# A minibinder against the helical face of a hemerythrin-like domain-containing protein

The surface covered by the binder was a mostly helical face of a hemerythrin-like domain-containing protein. A leucine, an isoleucine and a tyrosine formed a largely nonpolar centre, bordered by glutamates, lysines and an arginine.

Target sequence: MKIFEALRQDHEKQRLLLKILAETSGDTAARREYYQELKDQLESHAVAEERHFYSPLLKKDEAVDLTRHGIAEHHEIDELIEKLDETKMDSPGWLRHLKSLQEKVEHHLADEEQEFFQVAGRLLNDSQKSKLADAYQEEMAKELAPH

Starting binder, 68 residues: RPLTPEERRVARVSREAFERQLAYARRRGLEELPEGREIVAEVRRHIRREDPSAEPVARLAVRLADIR

Computed backbone of the complex, before any changes:
Amino acid sequence: MKIFEALRQDHEKQRLLLKILAETSGDTAARREYYQELKDQLESHAVAEERHFYSPLLKKDEAVDLTRHGIAEHHEIDELIEKLDETKMDSPGWLRHLKSLQEKVEHHLADEEQEFFQVAGRLLNDSQKSKLADAYQEEMAKELAPH
Amino acid sequence: RPLTPEERRVARVSREAFERQLAYARRRGLEELPEGREIVAEVRRHIRREDPSAEPVARLAVRLADIR
């Protein structure tokens, strides 16, 4: 598997979890469990992506601004998660904040998949794409492993 | 007709989510209820077809949460 397919696979998991959570109502077991899964996926993905996809690209002039923008968007996503954590799950505000998170995540993923991947695809050869995928997936497995 | 790469990604993620719904139902004992058994049967049909989409995953997740 190559790096862009590995990233797209995890992006689709994030889209699905957000879609499920947007359909929940109140402080239910399903909302609590899916929200925890979403947080684990978002945090692990951001860490693995920054370490194994963004970091190598910071060395390339053509990708520096896109990479810094992506890191900034990861911080904005973290701030929205903090807002959700501070909000009671049975509050009407919880779903409002979740939909704000969904909008931010989906915009970030779409921009990344359209512009950033095309630029990175020109900068990486097939060997690099495979090695980055291996490193990314190994990090994801480590970050998501139960203790 | 064959699935596009994007459709294959959605199908793979949806199947994994359906498998998580089965685990959730088992942990909560929902298969002891007639409605829970119906939902689990529908989830299994989606897995067998190997063409799950995001909409059934979300709908069935909400139905499982609403049991009671």
């Amino acid at each position: 598997m190559k790096i862009f397919e590995a990233l797209r696979q995890d992006h689709e998991k994030q889209r699905l979890l957000l879609k499920i959570l947007a359909e929940t109502s109140g402080d239910t077991a399903a909302r609590r469990e899916y929200y925890q899964e979403l947080k684990d996926q978002l945090e692990s993905h951001a860490v693995a992506e920054e370490r194994h996809f963004y970091s190598p690209l910071l060395k390339k002039d053509e990708a520096v601004d896109l990479t810094r923008h992506g890191i900034a968007e990861h911080h904005e996503i973290d701030e929205l998660i903090e807002k959700l954590d501070e909000t009671k799950m049975d509050s009407p505000g919880w779903l409002r904040h979740l939909k704000s998170l969904q909008e931010k995540v989906e915009h970030h993923l779409a921009d990344e998949e359209q512009e950033f991947f095309q630029v990175a695809g020109r900068l990486l050869n097939d060997s690099q794409k495979s090695k980055l995928a291996d490193a990314y997936q190994e990090e994801m497995a480590k970050e998501l492993a139960p203790h | 007709r064959p699935l596009t790469p994007e459709e294959r990604r959605v199908a793979r993620v949806s199947r994994e989510a359906f498998e998580r719904q089965l685990a959730y139902a088992r942990r909560r004992g929902l298969e002891e209820l007639p409605e829970g058994r119906e939902i689990v049967a529908e989830v299994r049909r989606h897995i067998r077809r190997e063409d799950p989409s995001a909409e059934p995953v979300a709908r069935l997740a909400v139905r499982l949460a609403d049991i009671r």

The structures and the effects on binding described here were all computed predictions, and none was measured.

Binder helix 1 laid V10 and V13 against the target around E12, K13 and L16, while its R9 and R20 formed salt bridges with target E5 and E37. Binder helix 3 brought V57, A58, A61 and V62 onto target L16, I20, E23 and Y34. Each variant was made from, and compared with, the best design so far, called the incumbent.

## The nonpolar centre and its border

The double replacement A17F/A65F was predicted to be beneficial. Both alanines had only grazed the target. In helix 1, F17 now reached target L16, I20 and Y34, while F65 in helix 3 lay against target A29, A30, E33 and Y34. The rings probably filled space that methyl groups had left open, although neither could be credited separately. Despite losing the salt bridge from binder E16 to target K13, this variant became the incumbent.

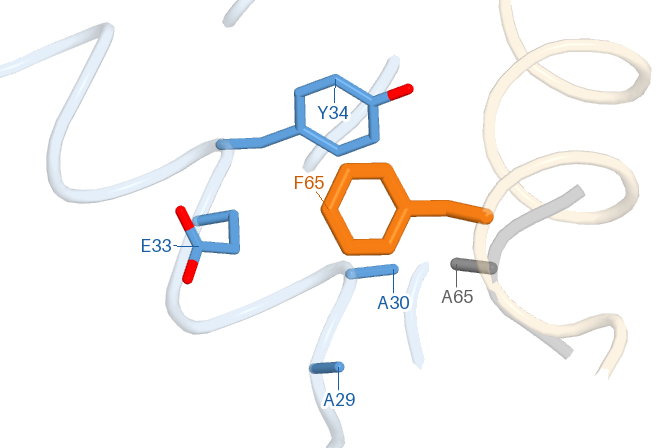
A65F beside target A29, A30, E33 and Y34, with the old binder laid onto the new pose, the old side chain gray, the new one orange and target residues blue. Here and below, any dashes link polar atoms that lie close in one sampled model; the text goes by what most predictions agree on, which may be fewer bonds.

## Helix 1 at the polar rim

R9Q was predicted to be deleterious. Binder R9 had paired with target E5 and rested against target R8, Q9 and E12. Glutamine removed a like charge near target R8 but also gave up the salt bridge, and the binder could no longer be placed with confidence. The attraction may have outweighed the repulsion.

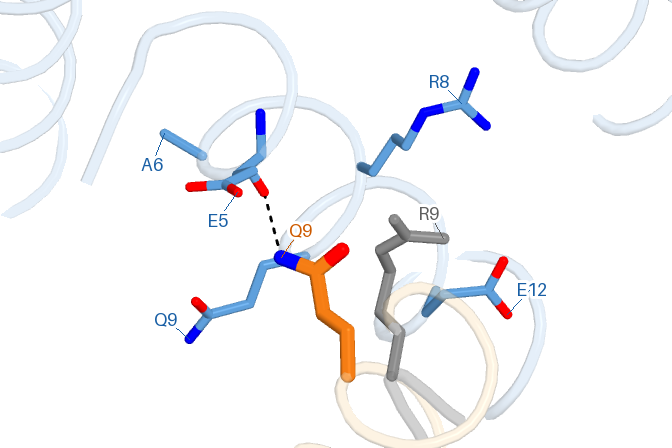
R9Q beside target E5, A6, R8, Q9 and E12.

The prediction for R9N was also deleterious. Asparagine is neutral and shorter still, so it presumably could replace neither arginine's pairing with target E5 nor the packing of its long stem. No reliable pose emerged.

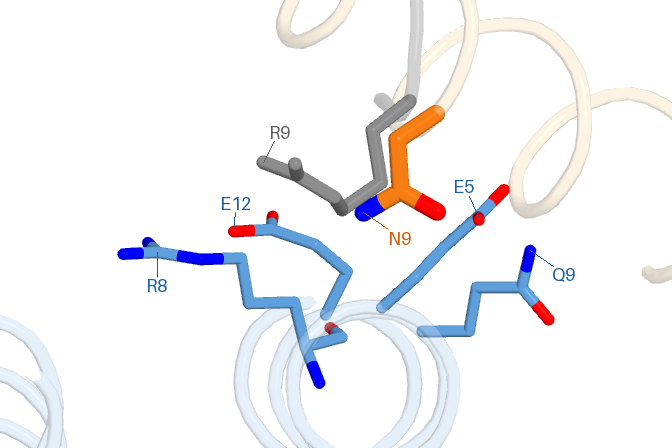
R9N with target E5, R8, Q9 and E12.

One helical turn along, V13A was predicted to be deleterious. The valine had packed against target E12 and K13, whose side chains offer nonpolar carbon beneath their charged tips. The variant's placement was uncertain, but alanine probably covered too little of that surface.

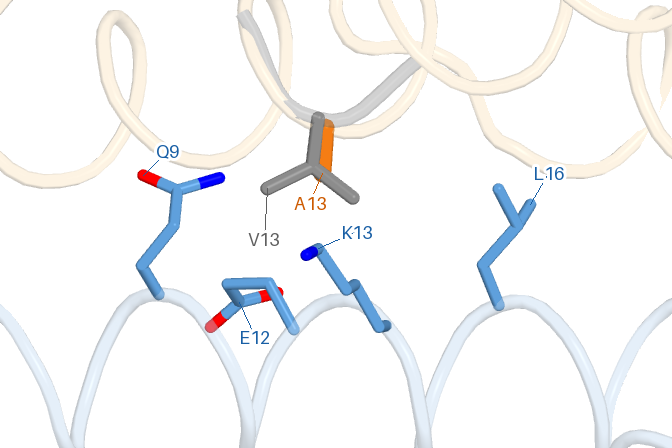
V13A facing target Q9, E12, K13 and L16.

V10A likewise had a deleterious predicted effect. Binder V10 had leaned on target E12, and trimming it left no dependable model of the complex. Even this modest contact seemed to benefit from a branched side chain.

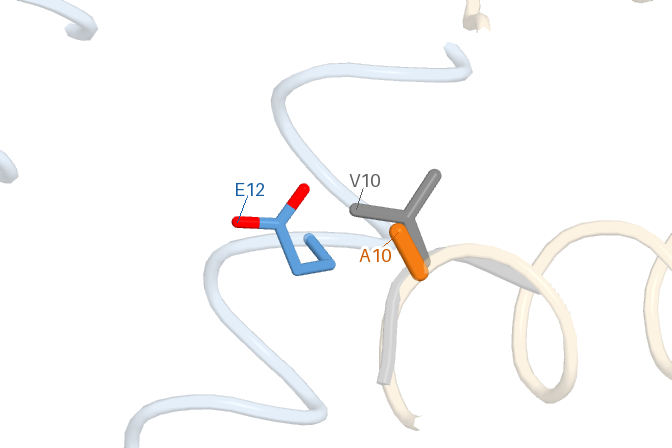
V10A near target E12, with the variant laid onto the incumbent's pose.

R9H was predicted to be strongly deleterious. Histidine is mostly uncharged at neutral pH, and its short, rigid side chain was probably a poor substitute for an arginine stretching past target R8 and Q9 to E5. With the pose unresolved, the contacts did not explain why it fared worse than the amides.

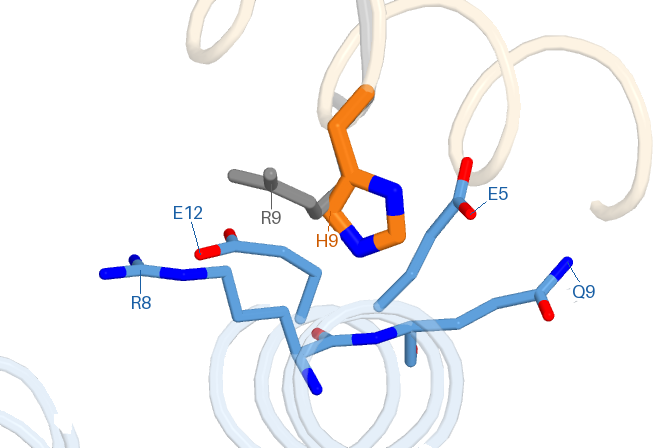
R9H among target E5, R8, Q9 and E12.

## Packing along the two helices

In helix 3, A58F was predicted to be strongly deleterious. Binder A58 had sat directly against target K19 and I20, and the variant had no well-defined pose. Unlike the alanines at binder positions 17 and 65, this one was already in close contact, so a ring probably had nowhere to go.

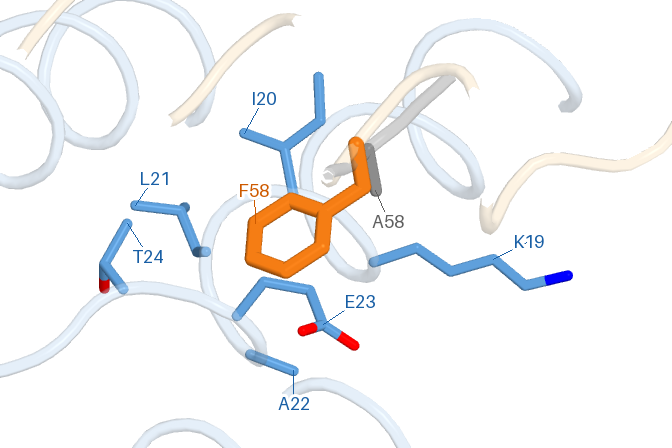
A58F against target K19 through T24, with the variant laid onto the incumbent's pose.

The neighbouring replacement R59M came out neutral in the prediction and was not kept. The arginine had only brushed target E23, and methionine made no consistent contact. The charge at this peripheral position apparently contributed little.

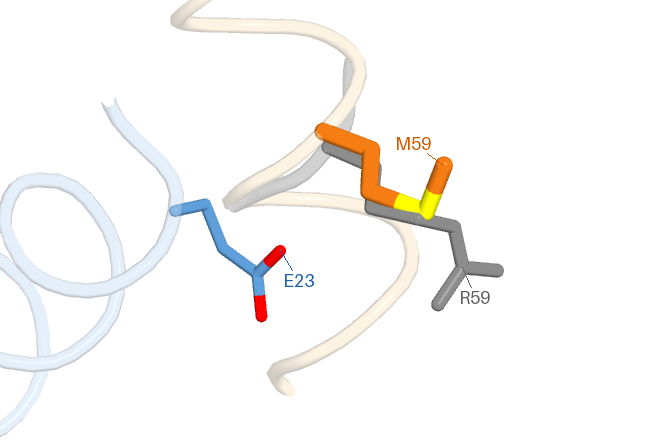
R59M near target E23.

Together, R9F/A54G were predicted to be deleterious. Phenylalanine removed the charge that had paired with target E5, while glycine removed a methyl group resting on target K19 and may have loosened helix 3. The complex could not be modelled confidently, and the cost could not be divided between the replacements.

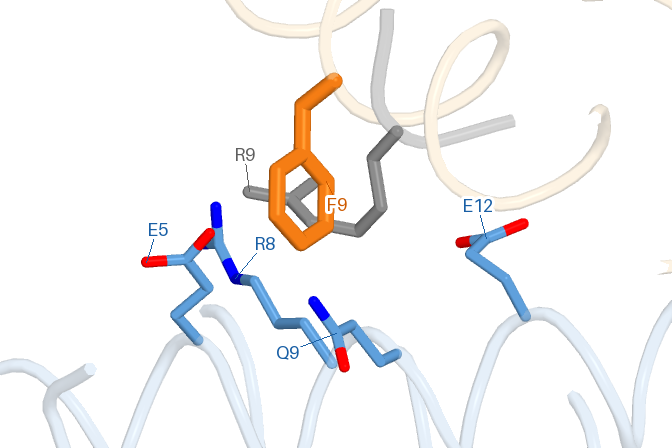
R9F beside target E5, R8, Q9 and E12.

For V13K, the predicted effect was strongly deleterious. A compact nonpolar group against target E12 and K13 gave way to a long cation, and no trustworthy pose remained. Lysine might have paired with the glutamate, but it would also have been partly buried beside the target's own lysine. Taken with V13A, this suggested a site suited to moderate, uncharged bulk.

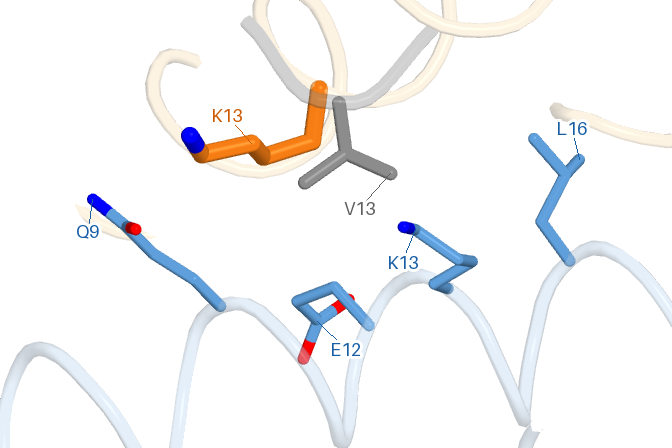
V13K facing target Q9, E12, K13 and L16.

## Helix 3 and the surface around target Y34

A61S was predicted to be strongly beneficial, and it joined the incumbent. Binder A61 had touched target I20 and Y34, with a backbone hydrogen bond to the tyrosine. Serine stayed against the ring and formed a hydrogen bond through its side chain. A small hydroxyl group plausibly suited this spot because it could partner the tyrosine's hydroxyl without crowding it. Elsewhere, binder E16 regained its salt bridge with target K13 and binder F17 reached target L17, so a subtle resettling may also have helped.

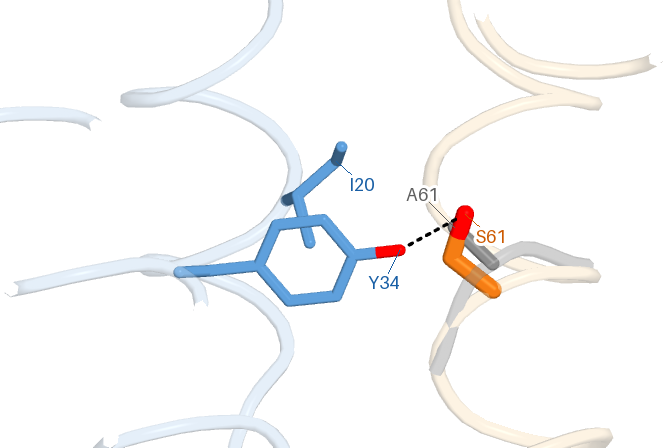
A61S with target I20 and Y34.

F65R, a turn farther along, was predicted to be beneficial and was carried forward. Arginine gave up the phenylalanine's contact with target A29, kept those with A30 and Y34, and formed a salt bridge with target E33. Its nonpolar stem and charged tip seemed to match this boundary between the centre and the acidic rim.

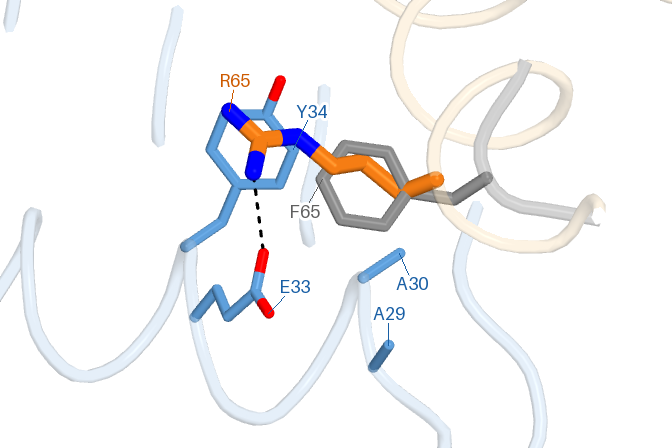
F65R beside target A29, A30, E33 and Y34.

The prediction for V62D was strongly deleterious. Binder V62 had packed against target E23, whereas aspartate found no lasting partner and the binder adopted a different pose. Repulsion between neighbouring carboxylates was a likely cause, along with the lost packing.

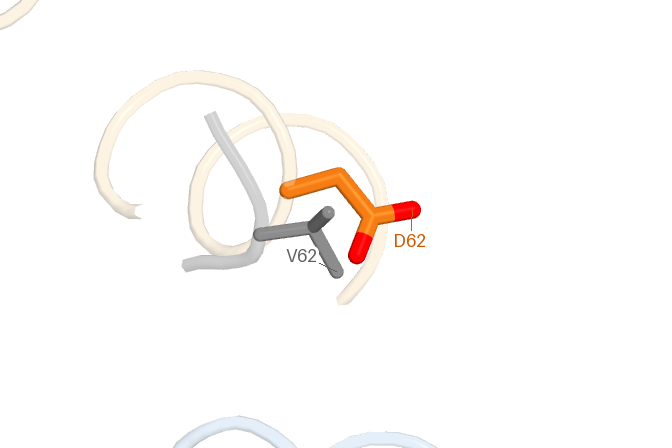
V62D with the old binder laid onto the new pose and no target residue close enough to be drawn.

A58G was predicted to be strongly deleterious. Removing the methyl group that met target K19 and I20 left the binder without a convincing placement, and glycine also tends to destabilize helices. Since phenylalanine had been costly too, the position appeared to need a small side chain that still filled the gap.

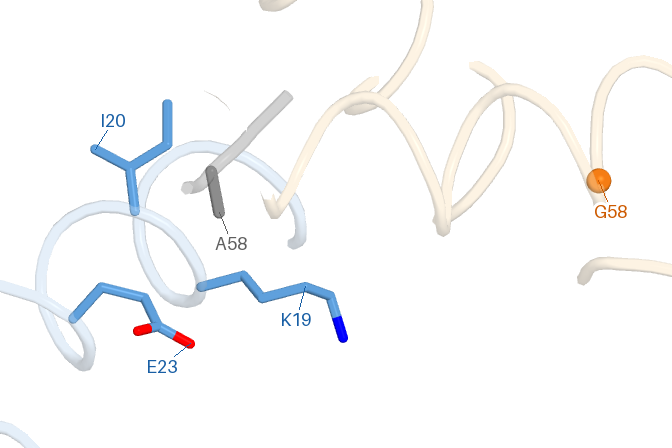
A58G near target K19, I20 and E23, with the variant laid onto the incumbent's pose.

## The acidic edges and the centre between them

The pair R9K/R65Q was predicted to be strongly deleterious. In the incumbent, these arginines had formed salt bridges with target E5 and E33 at opposite ends of the site. Lysine kept the charge but had less reach and lacked arginine's broad hydrogen-bonding head, while glutamine was uncharged. The pose was uncertain, and this variant alone could not show which replacement mattered.

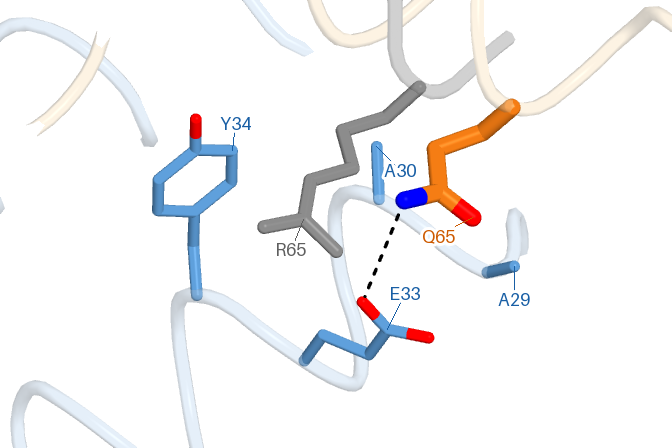
R65Q, from the double replacement, with target A29, A30, E33 and Y34.

F17L had a strongly deleterious predicted effect. Binder F17 had spanned target K13, L16, L17 and I20. With leucine, the binder was modelled on another surface, where the new side chain met target E50, Y54, S55 and I71. Hydrophobicity alone was apparently insufficient at the original site, which may have required the ring's size and flat face.

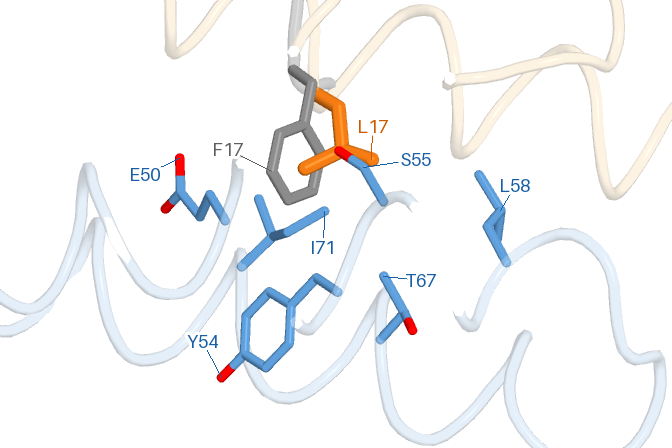
F17L with target E50, Y54, S55, L58, T67 and I71, the old binder laid onto the new pose.

On its own, R65Q was predicted to be neutral, so arginine stayed. Glutamine preserved the packing against target A30 and Y34, added target A29, and exchanged the salt bridge with target E33 for a hydrogen bond. Binder position 65 therefore seemed not to require a charge. This also pointed to R9K, alone or in combination, as the source of the double replacement's loss.

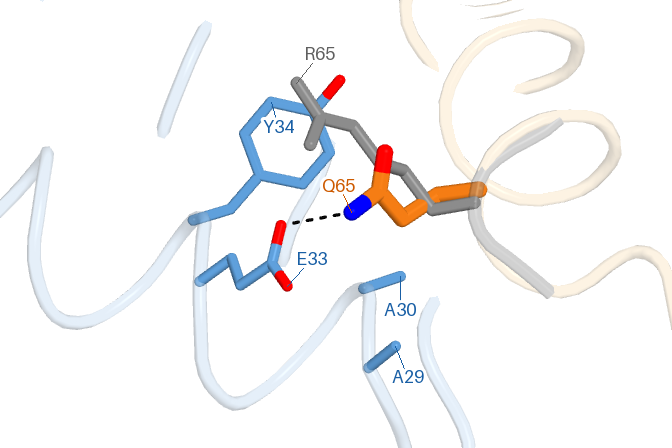
R65Q alone, with target A29, A30, E33 and Y34.

## Helix 1 over target L16 and Y34

S14Y was predicted to be beneficial and gave a new incumbent. Serine had scarcely reached target L16, whereas tyrosine packed against it, probably covering more of the nonpolar centre. Target Y34 also gained a contact with binder F17 and hydrogen bonds with binder Q21 and the backbone of binder S61. Some packing was lost, including that of binder F17 on target L17 and binder A58 on target K19, so the benefit may have reflected a wider adjustment.

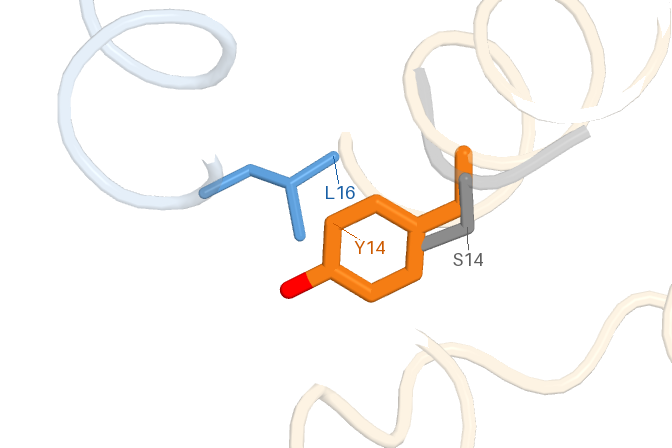
S14Y beside target L16.

The prediction for Q21M was neutral, and glutamine was retained. Methionine lost the hydrogen bond to target Y34 and made no stable contact of its own. Binder F17 shifted from target Y34 to target L17, the backbone bond from binder S61 disappeared, and binder E16 paired with target K13 again. The glutamine's hydrogen bond was apparently either dispensable or offset by these changes.

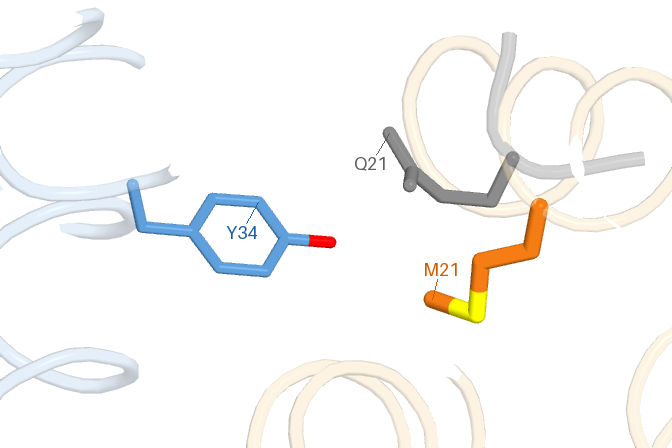
Q21M near target Y34.

## The interface as a whole

The best design overall carried S14Y/A17F/A61S/A65R, with position 65 having passed through phenylalanine. Relative to the start, the combination was predicted to be strongly beneficial, and its interface was modelled with confidence.

Final binder: RPLTPEERRVARVYREFFERQLAYARRRGLEELPEGREIVAEVRRHIRREDPSAEPVARLSVRLRDIR

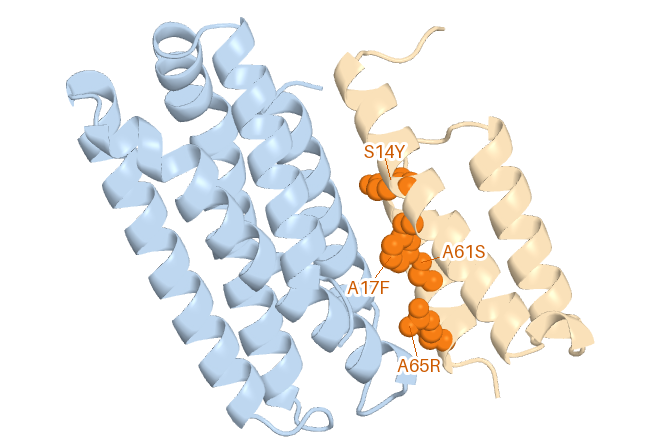
The final complex, with the target pale blue, the binder pale orange and the side chains that differ from the start as orange spheres.

At the centre, the predictions favored aromatic side chains on binder helix 1: F17 across target L16, I20 and Y34, and Y14 on target L16. On binder helix 3 they favored small residues where the chains came close, with A58 against target I20 and S61 beside target Y34. That serine's hydrogen bond ran through its backbone in the final model, so the role of its hydroxyl remained uncertain.

Around the rim, they favored arginine at binder position 9 for target E5, and valines at binder positions 10, 13 and 62 to lie against charged target side chains. Binder position 65 did best with a long polar residue, arginine or glutamine, that could pack against target A30 and Y34 while engaging target E33. Binder positions 21 and 59 tolerated methionine without gain.

The predictions argued against replacing binder R9, shrinking V10, V13 or F17, introducing lysine at position 13 or aspartate at 62, and exchanging A58 for either a bulky ring or glycine.